# Reading a minibinder interface on coenzyme PQQ synthesis D

The target is coenzyme PQQ synthesis D from Actinomycetes, possibly a single domain of it: MTASAVPDTVPSIRTQARFRRMRGTTMVGVGPAALELSDTAVVILGHVDGRRSVARIGELVAQEFGIDADEATADVLDLVRDLAGSGVLALEAPEGP

The starting binder has 67 residues: QINGSFFFKKDGEIYAAEEAMKKISKEKFLKALKEFIEEYKDELDEEDLALLRIIKNQYLLIQRELQ

Structure prediction before any mutation:
Amino acid sequence: MTASAVPDTVPSIRTQARFRRMRGTTMVGVGPAALELSDTAVVILGHVDGRRSVARIGELVAQEFGIDADEATADVLDLVRDLAGSGVLALEAPEGP
Amino acid sequence: QINGSFFFKKDGEIYAAEEAMKKISKEKFLKALKEFIEEYKDELDEEDLALLRIIKNQYLLIQRELQ
């Protein structure tokens, strides 16, 4: 299942997501499932506060990694879609038109 | 005092007492986080701190929604 997200989407971390780190590996659990998160994914998730849009998160990531903002936003979108599909993130619709 | 009982470093693993997130007050949560970081500062790398930031943001969102 692929969750829909756009740059104006506001992601938030679900209450049920359980994060832990063991020997340099970060894992997130939702129910019986567990996912390994890359170090880059951990950094991106650190900016997810339930108020920032994907685009805003991408700007912060771009500054941290010294990369193009459009590239960072695409990376954030991919991660957000994957984690929403896995039940780690909830997606809020952007401000209405 | 719940500072050491909310965040754990055990067997090379770092995690939080997720079941207590809705119960712990903001003041106590932030105190516990600060004390955990100080206690383990020589053992926490940037990715450990990023994990703690994720948990902090999760907590703050939960508390905002309970209000």
């Amino acid at each position: 299942m692929t969750a829909s997200a756009v740059p104006d989407t506001v992601p938030s971390i679900r209450t049920q997501a359980r994060f832990r780190r063991m020997r340099g590996t970060t894992m997130v659990g939702v129910g019986p499932a567990a996912l390994e998160l890359s170090d880059t994914a951990v950094v991106i998730l650190g900016h997810v506060d339930g108020r920032r849009s994907v685009a805003r998160i991408g700007e912060l990531v771009a500054q941290e990694f010294g990369i193009d903002a459009d590239e960072a936003t695409a990376d954030v979108l991919d991660l957000v879609r994957d984690l929403a599909g896995s039940g780690v993130l909830a997606l809020e619709a952007p401000e209405g038109p | 005092q719940i500072n050491g009982s909310f965040f754990f470093k055990k067997d090379g693993e770092i995690y939080a007492a997720e079941e207590a997130m809705k119960k712990i007050s903001k003041e106590k949560f932030l105190k516990a986080l600060k004390e955990f970081i100080e206690e383990y500062k020589d053992e926490l790398d940037e990715e450990d701190l990023a994990l703690l930031r994720i948990i902090k943001n999760q907590y703050l969102l939960i508390q905002r929604e309970l209000q």

The target site combines strand and loop residues between Ser12 and Thr26 with a helix and loop from Val42 to Arg51. The binder's strand 2 lies along target Arg20 to Arg23, and its helix 3 crosses Phe19, Val42 and Leu45.

Every structure and every verdict on binding here comes from prediction, not measurement. Each trial mutates the template, the best design so far. Mutated residues belong to the binder, and their contact partners to the target.

## 1. D48R

Asp48, in helix 3, forms a salt bridge with target Arg21. What does reversing its charge do?

Predicted binding is reduced, and no reliable pose emerges. Placing one arginine beside another probably turns attraction into repulsion.

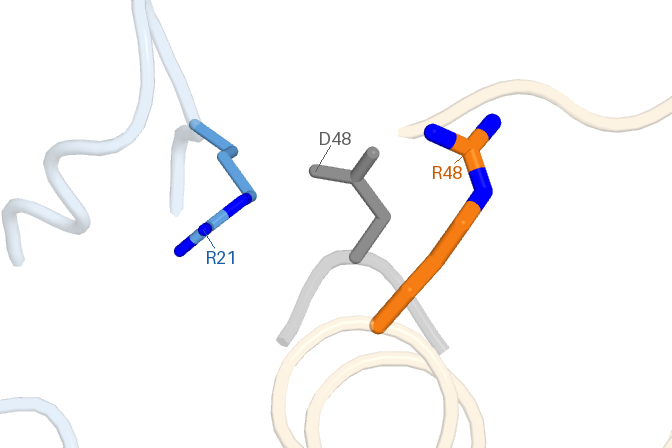
D48R and target Arg21, with the old side chain gray, the new one orange and target residues blue. These views use one predicted model apiece and draw its polar contacts as dashes; the discussion ignores those that don't recur across predictions.

## 2. A50N

Ala50, in helix 3, only grazes target Val42. How does the larger asparagine fare?

The mutation is computed to be favorable and enters the template. Asn50 packs against Val42, probably thanks to its longer reach, and binder Gln58 gains contact with Phe19.

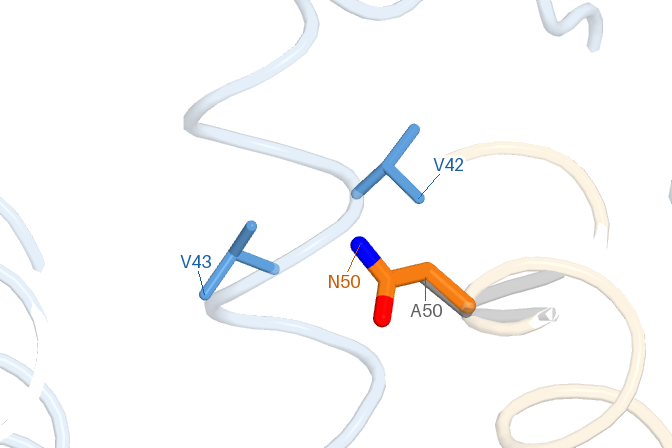
A50N with target Val42 and Val43.

## 3. I62V

Ile62, late in helix 3, rests on target Thr15. Does removing one carbon matter?

This is predicted to diminish binding. Val62 still meets Thr15, while binder Asn50 loses Val42, so the local contacts offer little explanation.

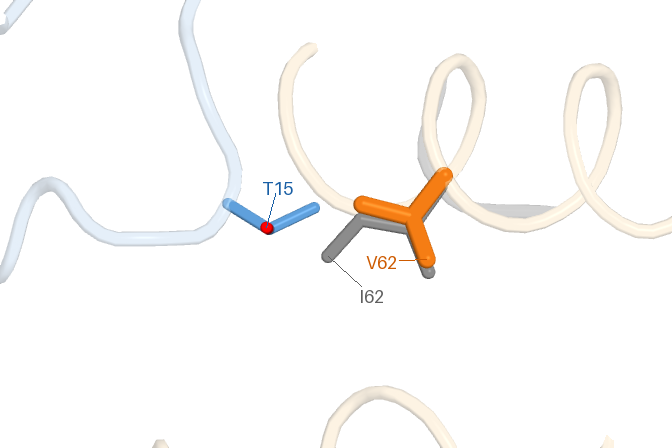
I62V with target Thr15.

## 4. I54Q

Ile54, in mid helix 3, packs against target Phe19, Val42 and Leu45. What happens with glutamine?

It is predicted to destabilize the complex greatly, leaving the pose uncertain. An amide likely suits this hydrophobic patch poorly, giving up water without finding hydrogen-bond partners.

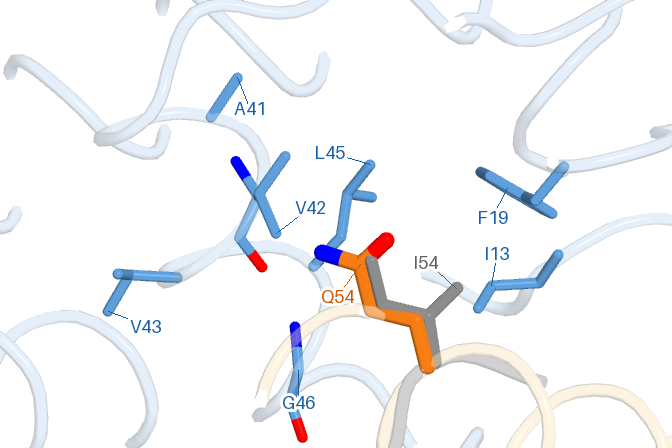
I54Q, laid onto the earlier design's pose, with target Phe19, Val42 and Leu45.

## 5. Q58W

Gln58, in helix 3, touches target Ile13 and Phe19 and hydrogen-bonds to the backbone of Arg14 and Ala17. What does tryptophan do here?

Predicted binding is sharply reduced. Trp58 keeps Ile13 and the Arg14 bond and reaches Thr15, but loses Phe19 and the Ala17 bond. Binder Gly12 also loses its backbone bond to Arg23, and Leu51 its contact with Arg20, suggesting that the bulky ring unsettles the wider fit.

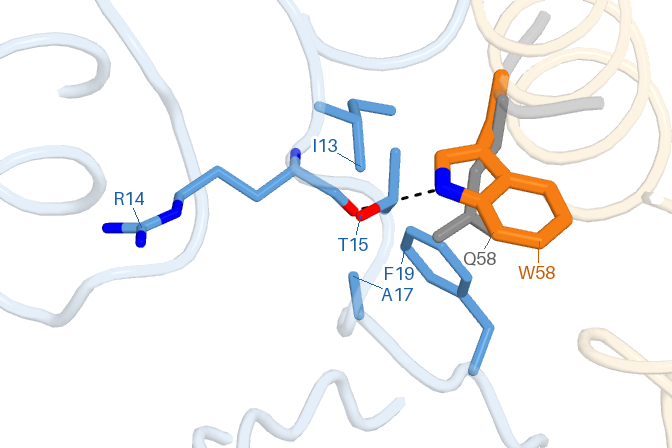
Q58W with target Ile13, Arg14, Thr15, Ala17 and Phe19.

## 6. I14Q, E47R and D48E

Ile14, in strand 2, pairs backbones with target Arg21. Glu47, in helix 3, touches Arg21 near the like-charged Asp39, and Asp48 bridges to Arg21. What follows when all three change?

The combination is computed to be strongly unfavorable, with no dependable pose. Arg47 might repel Arg21, but the individual effects cannot be separated.

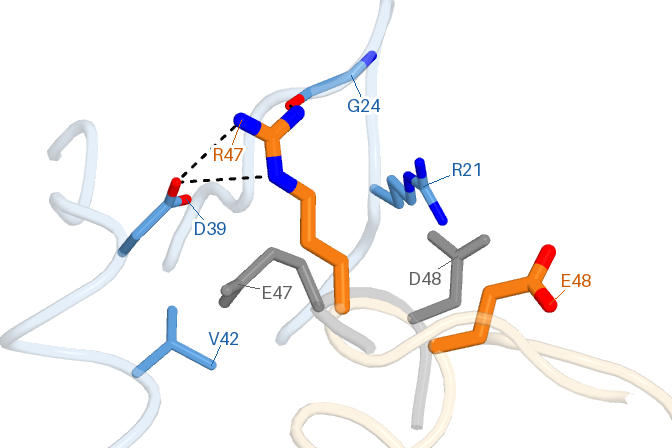
E47R and D48E with target Arg21, Asp39 and Val42.

## 7. E47S, N50I and R53K

Along helix 3, Glu47 lies by target Arg21 and Asp39, Asn50 on Val42, and Arg53 on Gly46. How do serine, isoleucine and lysine compare?

Together they are predicted to stabilize the complex, and all join the template. Ser47 hardly reaches Arg21, Ile50 covers Val42 and Val43, and Lys53 stays on Gly46. Binder Asp48 adds packing on Arg21, while Ile54 loses Val42. Less repulsion from Asp39 and better hydrophobic cover may both contribute.

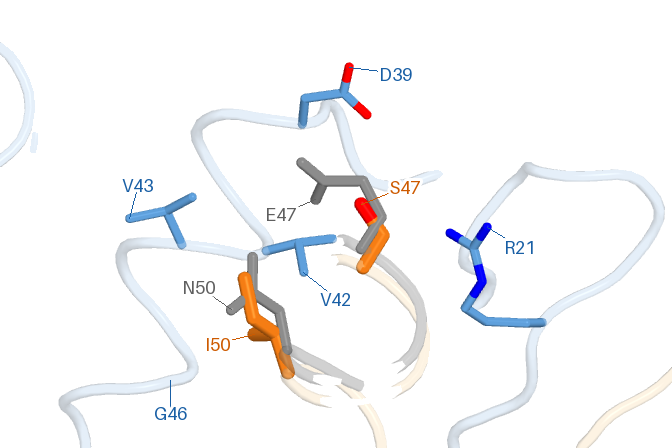
N50I and E47S with target Arg21, Asp39, Val42 and Val43.

## 8. I54V

Ile54 now contacts target Phe19 and Leu45. What is the effect of a smaller hydrophobic residue?

Valine is computed to be unfavorable. It keeps both partners but probably fills the space less completely, and binder Asp48 stops packing on Arg21.

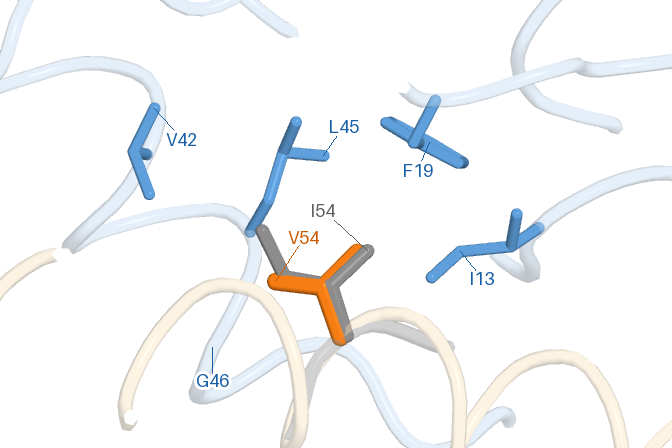
I54V with target Phe19 and Leu45.

## 9. D48I, I50V and Q58D

Asp48 pairs with target Arg21, Ile50 covers Val42 and Val43, and Gln58 bonds to the backbone of Arg14 and Ala17. What do these three mutations do together?

They are predicted to diminish binding severely, and no convincing pose is found. Isoleucine cannot form the salt bridge, and the other two side chains are shorter, so several causes are plausible.

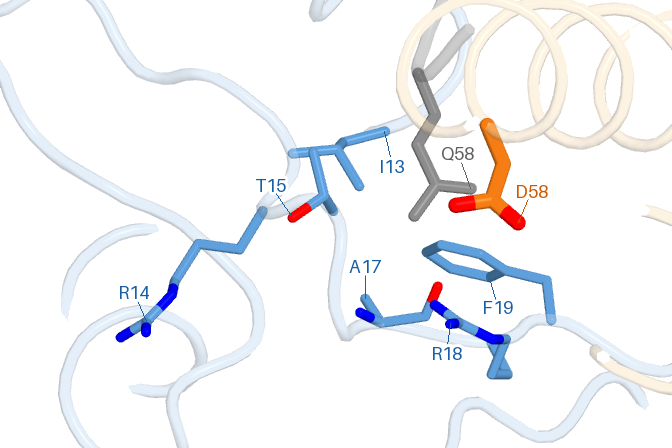
Q58D with target Ile13, Arg14, Ala17 and Phe19.

## 10. E18R, D45E and D48S

Glu18, in helix 1, touches target Arg18, while Asp45, in a loop, and Asp48 both form salt bridges with Arg21. How does this redistribution of charge fare?

Predicted binding is greatly reduced. The binder's new arginine touches Thr15, Gln16 and Arg18 and bonds to the Thr15 backbone. Glu45 keeps its bridge, but Ser48 scarcely meets Arg21. That lost pairing is a plausible cause, though not isolated here.

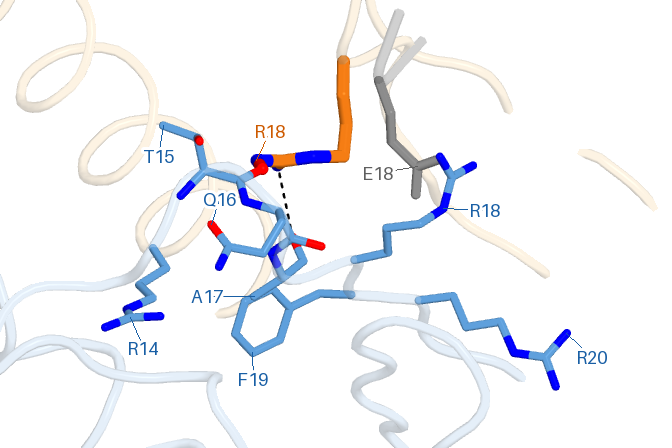
E18R with target Thr15, Gln16 and Arg18.

## 11. D48V

Asp48 both packs on target Arg21 and pairs with its charge. What happens with valine, similar in size but neutral?

The mutation is predicted to destabilize the complex strongly. Val48 still packs on Arg21, which points to the missing salt bridge as the cause.

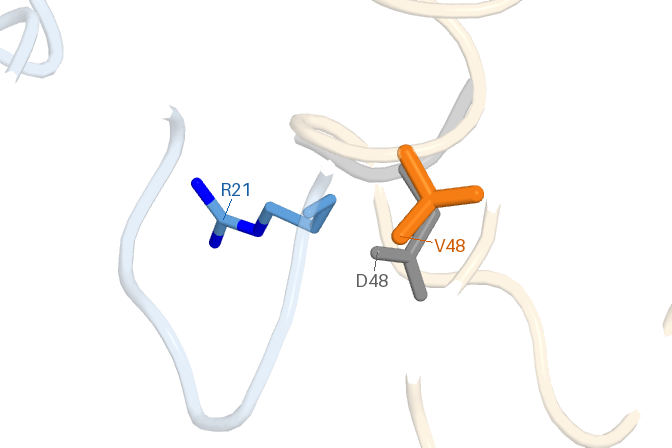
D48V with target Arg21.

## 12. L61I

Leu61, in helix 3, touches target Ser12. Does moving the side chain's branch point make a difference?

It is predicted to boost binding, and Ile61 enters the template. It contacts Ser12, Ile13, Asp49 and Gly50, apparently fitting better between the two target segments. Binder Ile14 gains packing on Arg21 as Asp48 loses it, Asn57 packs on Val48, and Arg64 bonds to the Asp49 backbone.

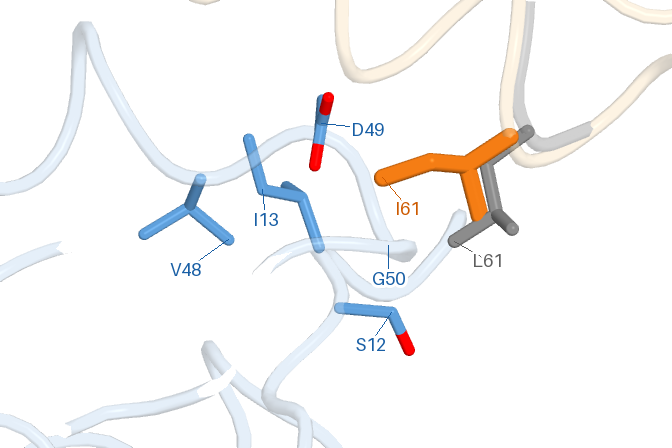
L61I with target Ser12, Ile13, Asp49 and Gly50.

## 13. Y15E, L51I and I61L

Tyr15, in strand 2, lies on target Arg20. In helix 3, Leu51 spans Phe19 to Arg21, and Ile61 sits between Ser12 and Gly50. What comes of changing all three?

The set is computed to be highly unfavorable, and the pose shifts. Glu15 and Leu61 barely reach the target, Ile51 meets Phe19, Thr26 and Val42, and binder Gly12 loses its bond to Arg23. Reversing trial 12 probably contributes, but the other mutations may too.

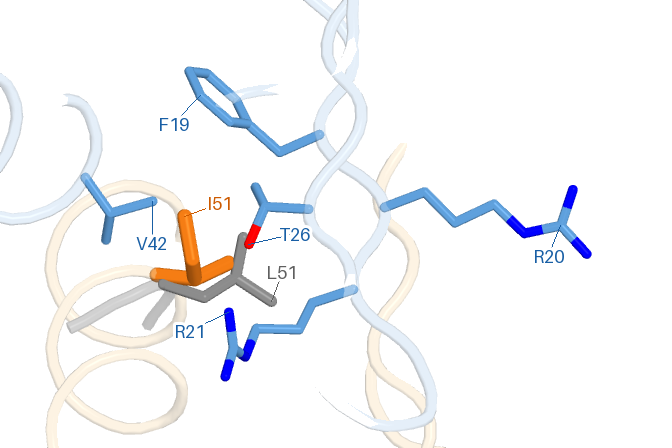
L51I with target Phe19, Arg20, Arg21, Thr26 and Val42.

## 14. K53R

Lys53 rests on target Gly46. What does restoring arginine do?

Predicted binding is essentially unchanged, so the template keeps lysine. Arg53 adds a bond to the Gly46 backbone, while binder Ile14 loses its packing on Arg21. Either long, positive side chain seems to suit this spot.

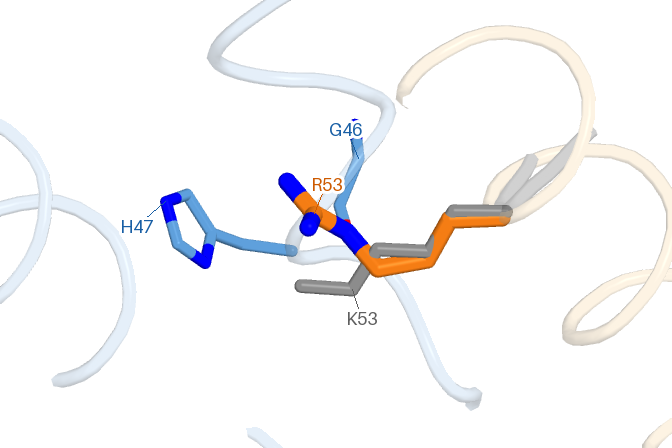
K53R with target Gly46 and His47.

## 15. N57Q

Asn57, in helix 3, bonds to the backbone of target Gly46 and Val48 and packs on Val48 and Asp49. How does a longer amide fare?

It is predicted to diminish binding. Gln57 adds a backbone bond to Leu45 but stops packing on Val48. The shorter asparagine may fit this turn more snugly, as an extra hydrogen bond need not outweigh poorer shape.

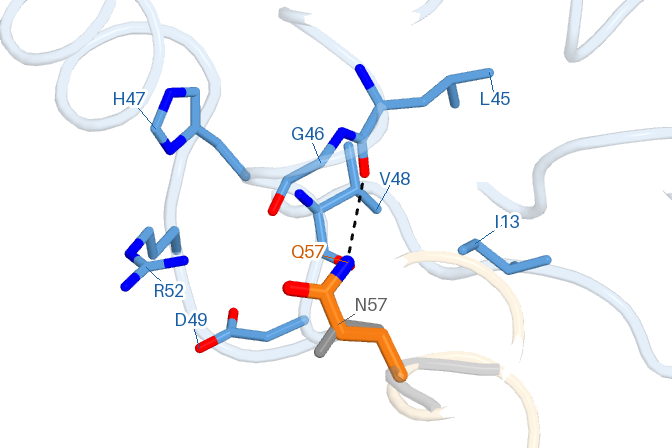
N57Q with target Leu45, Gly46, Val48 and Asp49.

## 16. I62V

Ile62 still rests on target Thr15. What does valine do in the present template?

Predicted binding is about the same, and isoleucine stays. Val62 keeps the Thr15 contact. The contrast with trial 3 suggests that this mutation's cost depends on the surrounding sequence.

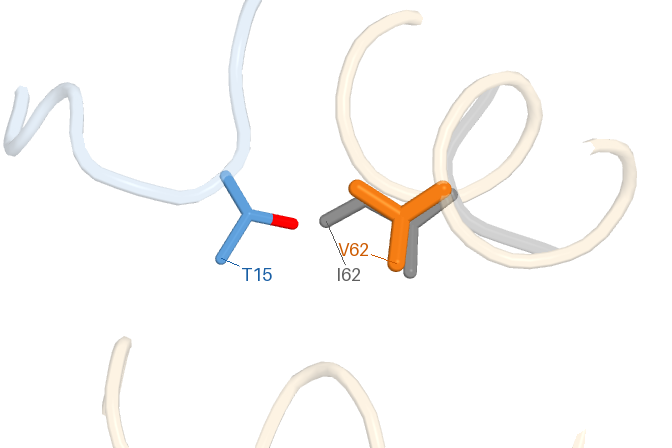
I62V with target Thr15.

## 17. E18D

Binder Glu18 lies against target Arg18. Does a shorter acid change anything?

The mutation is computed to be roughly neutral and is not kept. Asp18 preserves both contact and charge, which may explain the tolerance, even though binder Glu13 loses its salt bridge to Arg20.

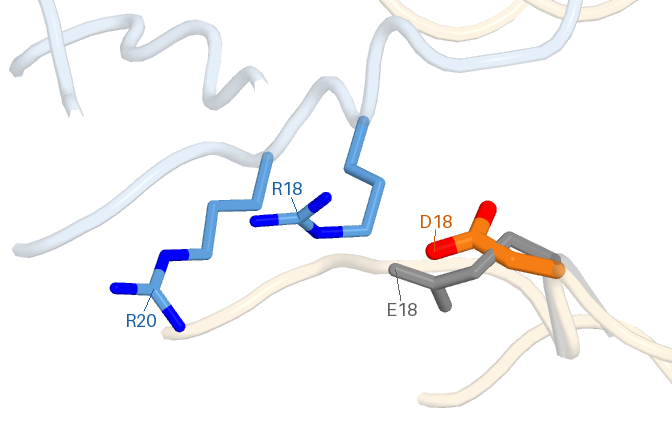
E18D with target Arg18 and Arg20.

## 18. E13G, S47N and I61K

Glu13, in strand 2, bridges to target Arg20 and touches Met22. Ser47 grazes Arg21, and Ile61 contacts Ser12, Ile13, Asp49 and Gly50. What do these mutations do jointly?

They are predicted to destabilize the complex markedly. Asn47 packs on Arg21 and bonds to Asp39, but Gly13 makes little contact, Lys61 keeps only Ser12 and Gly50, and binder Gly12 loses Arg23. A looser strand and poorer packing at 61 could both be responsible.

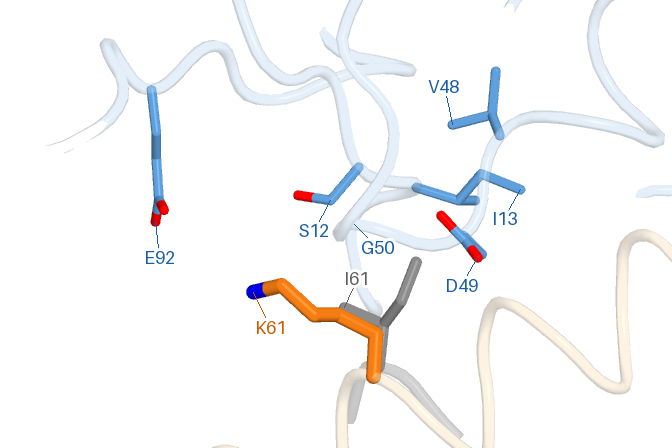
I61K with target Ser12, Ile13, Asp49 and Gly50.

## What the target wants

The best design, from trial 12, carries E47S, A50I, R53K and L61I: QINGSFFFKKDGEIYAAEEAMKKISKEKFLKALKEFIEEYKDELDESDLILLKIIKNQYLIIQRELQ

Its predicted binding is greatly improved over the start, and its interface is modelled with confidence.

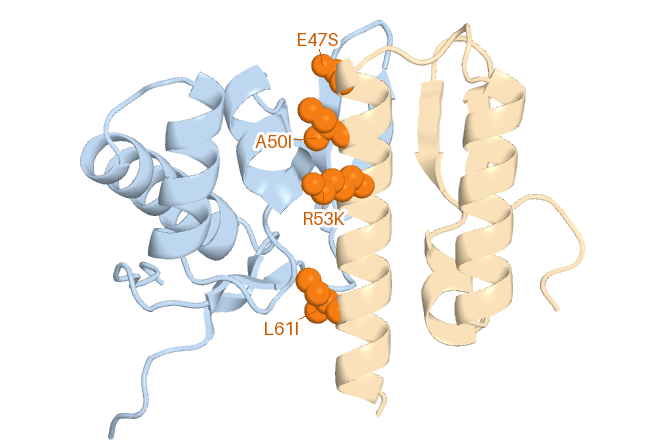
The final complex, with the target pale blue, the binder pale orange and side chains that differ from the start as orange spheres.

The predictions favor aspartate at binder position 48, facing target Arg21, and isoleucine at 54, on Phe19 and Leu45. Target backbone groups are best served by Asn57 and Gln58, and isoleucine outperforms leucine at 61. Position 50 appears to benefit from reaching Val42. Strand 2 and Leu51 also hold the Arg20 region, though neither is tested alone. Conservative changes are tolerated at 18 and 53, and sometimes at 62.

The predictions argue against a neutral or positive residue at 48, a polar or smaller one at 54, a longer amide at 57 and a bulky ring at 58.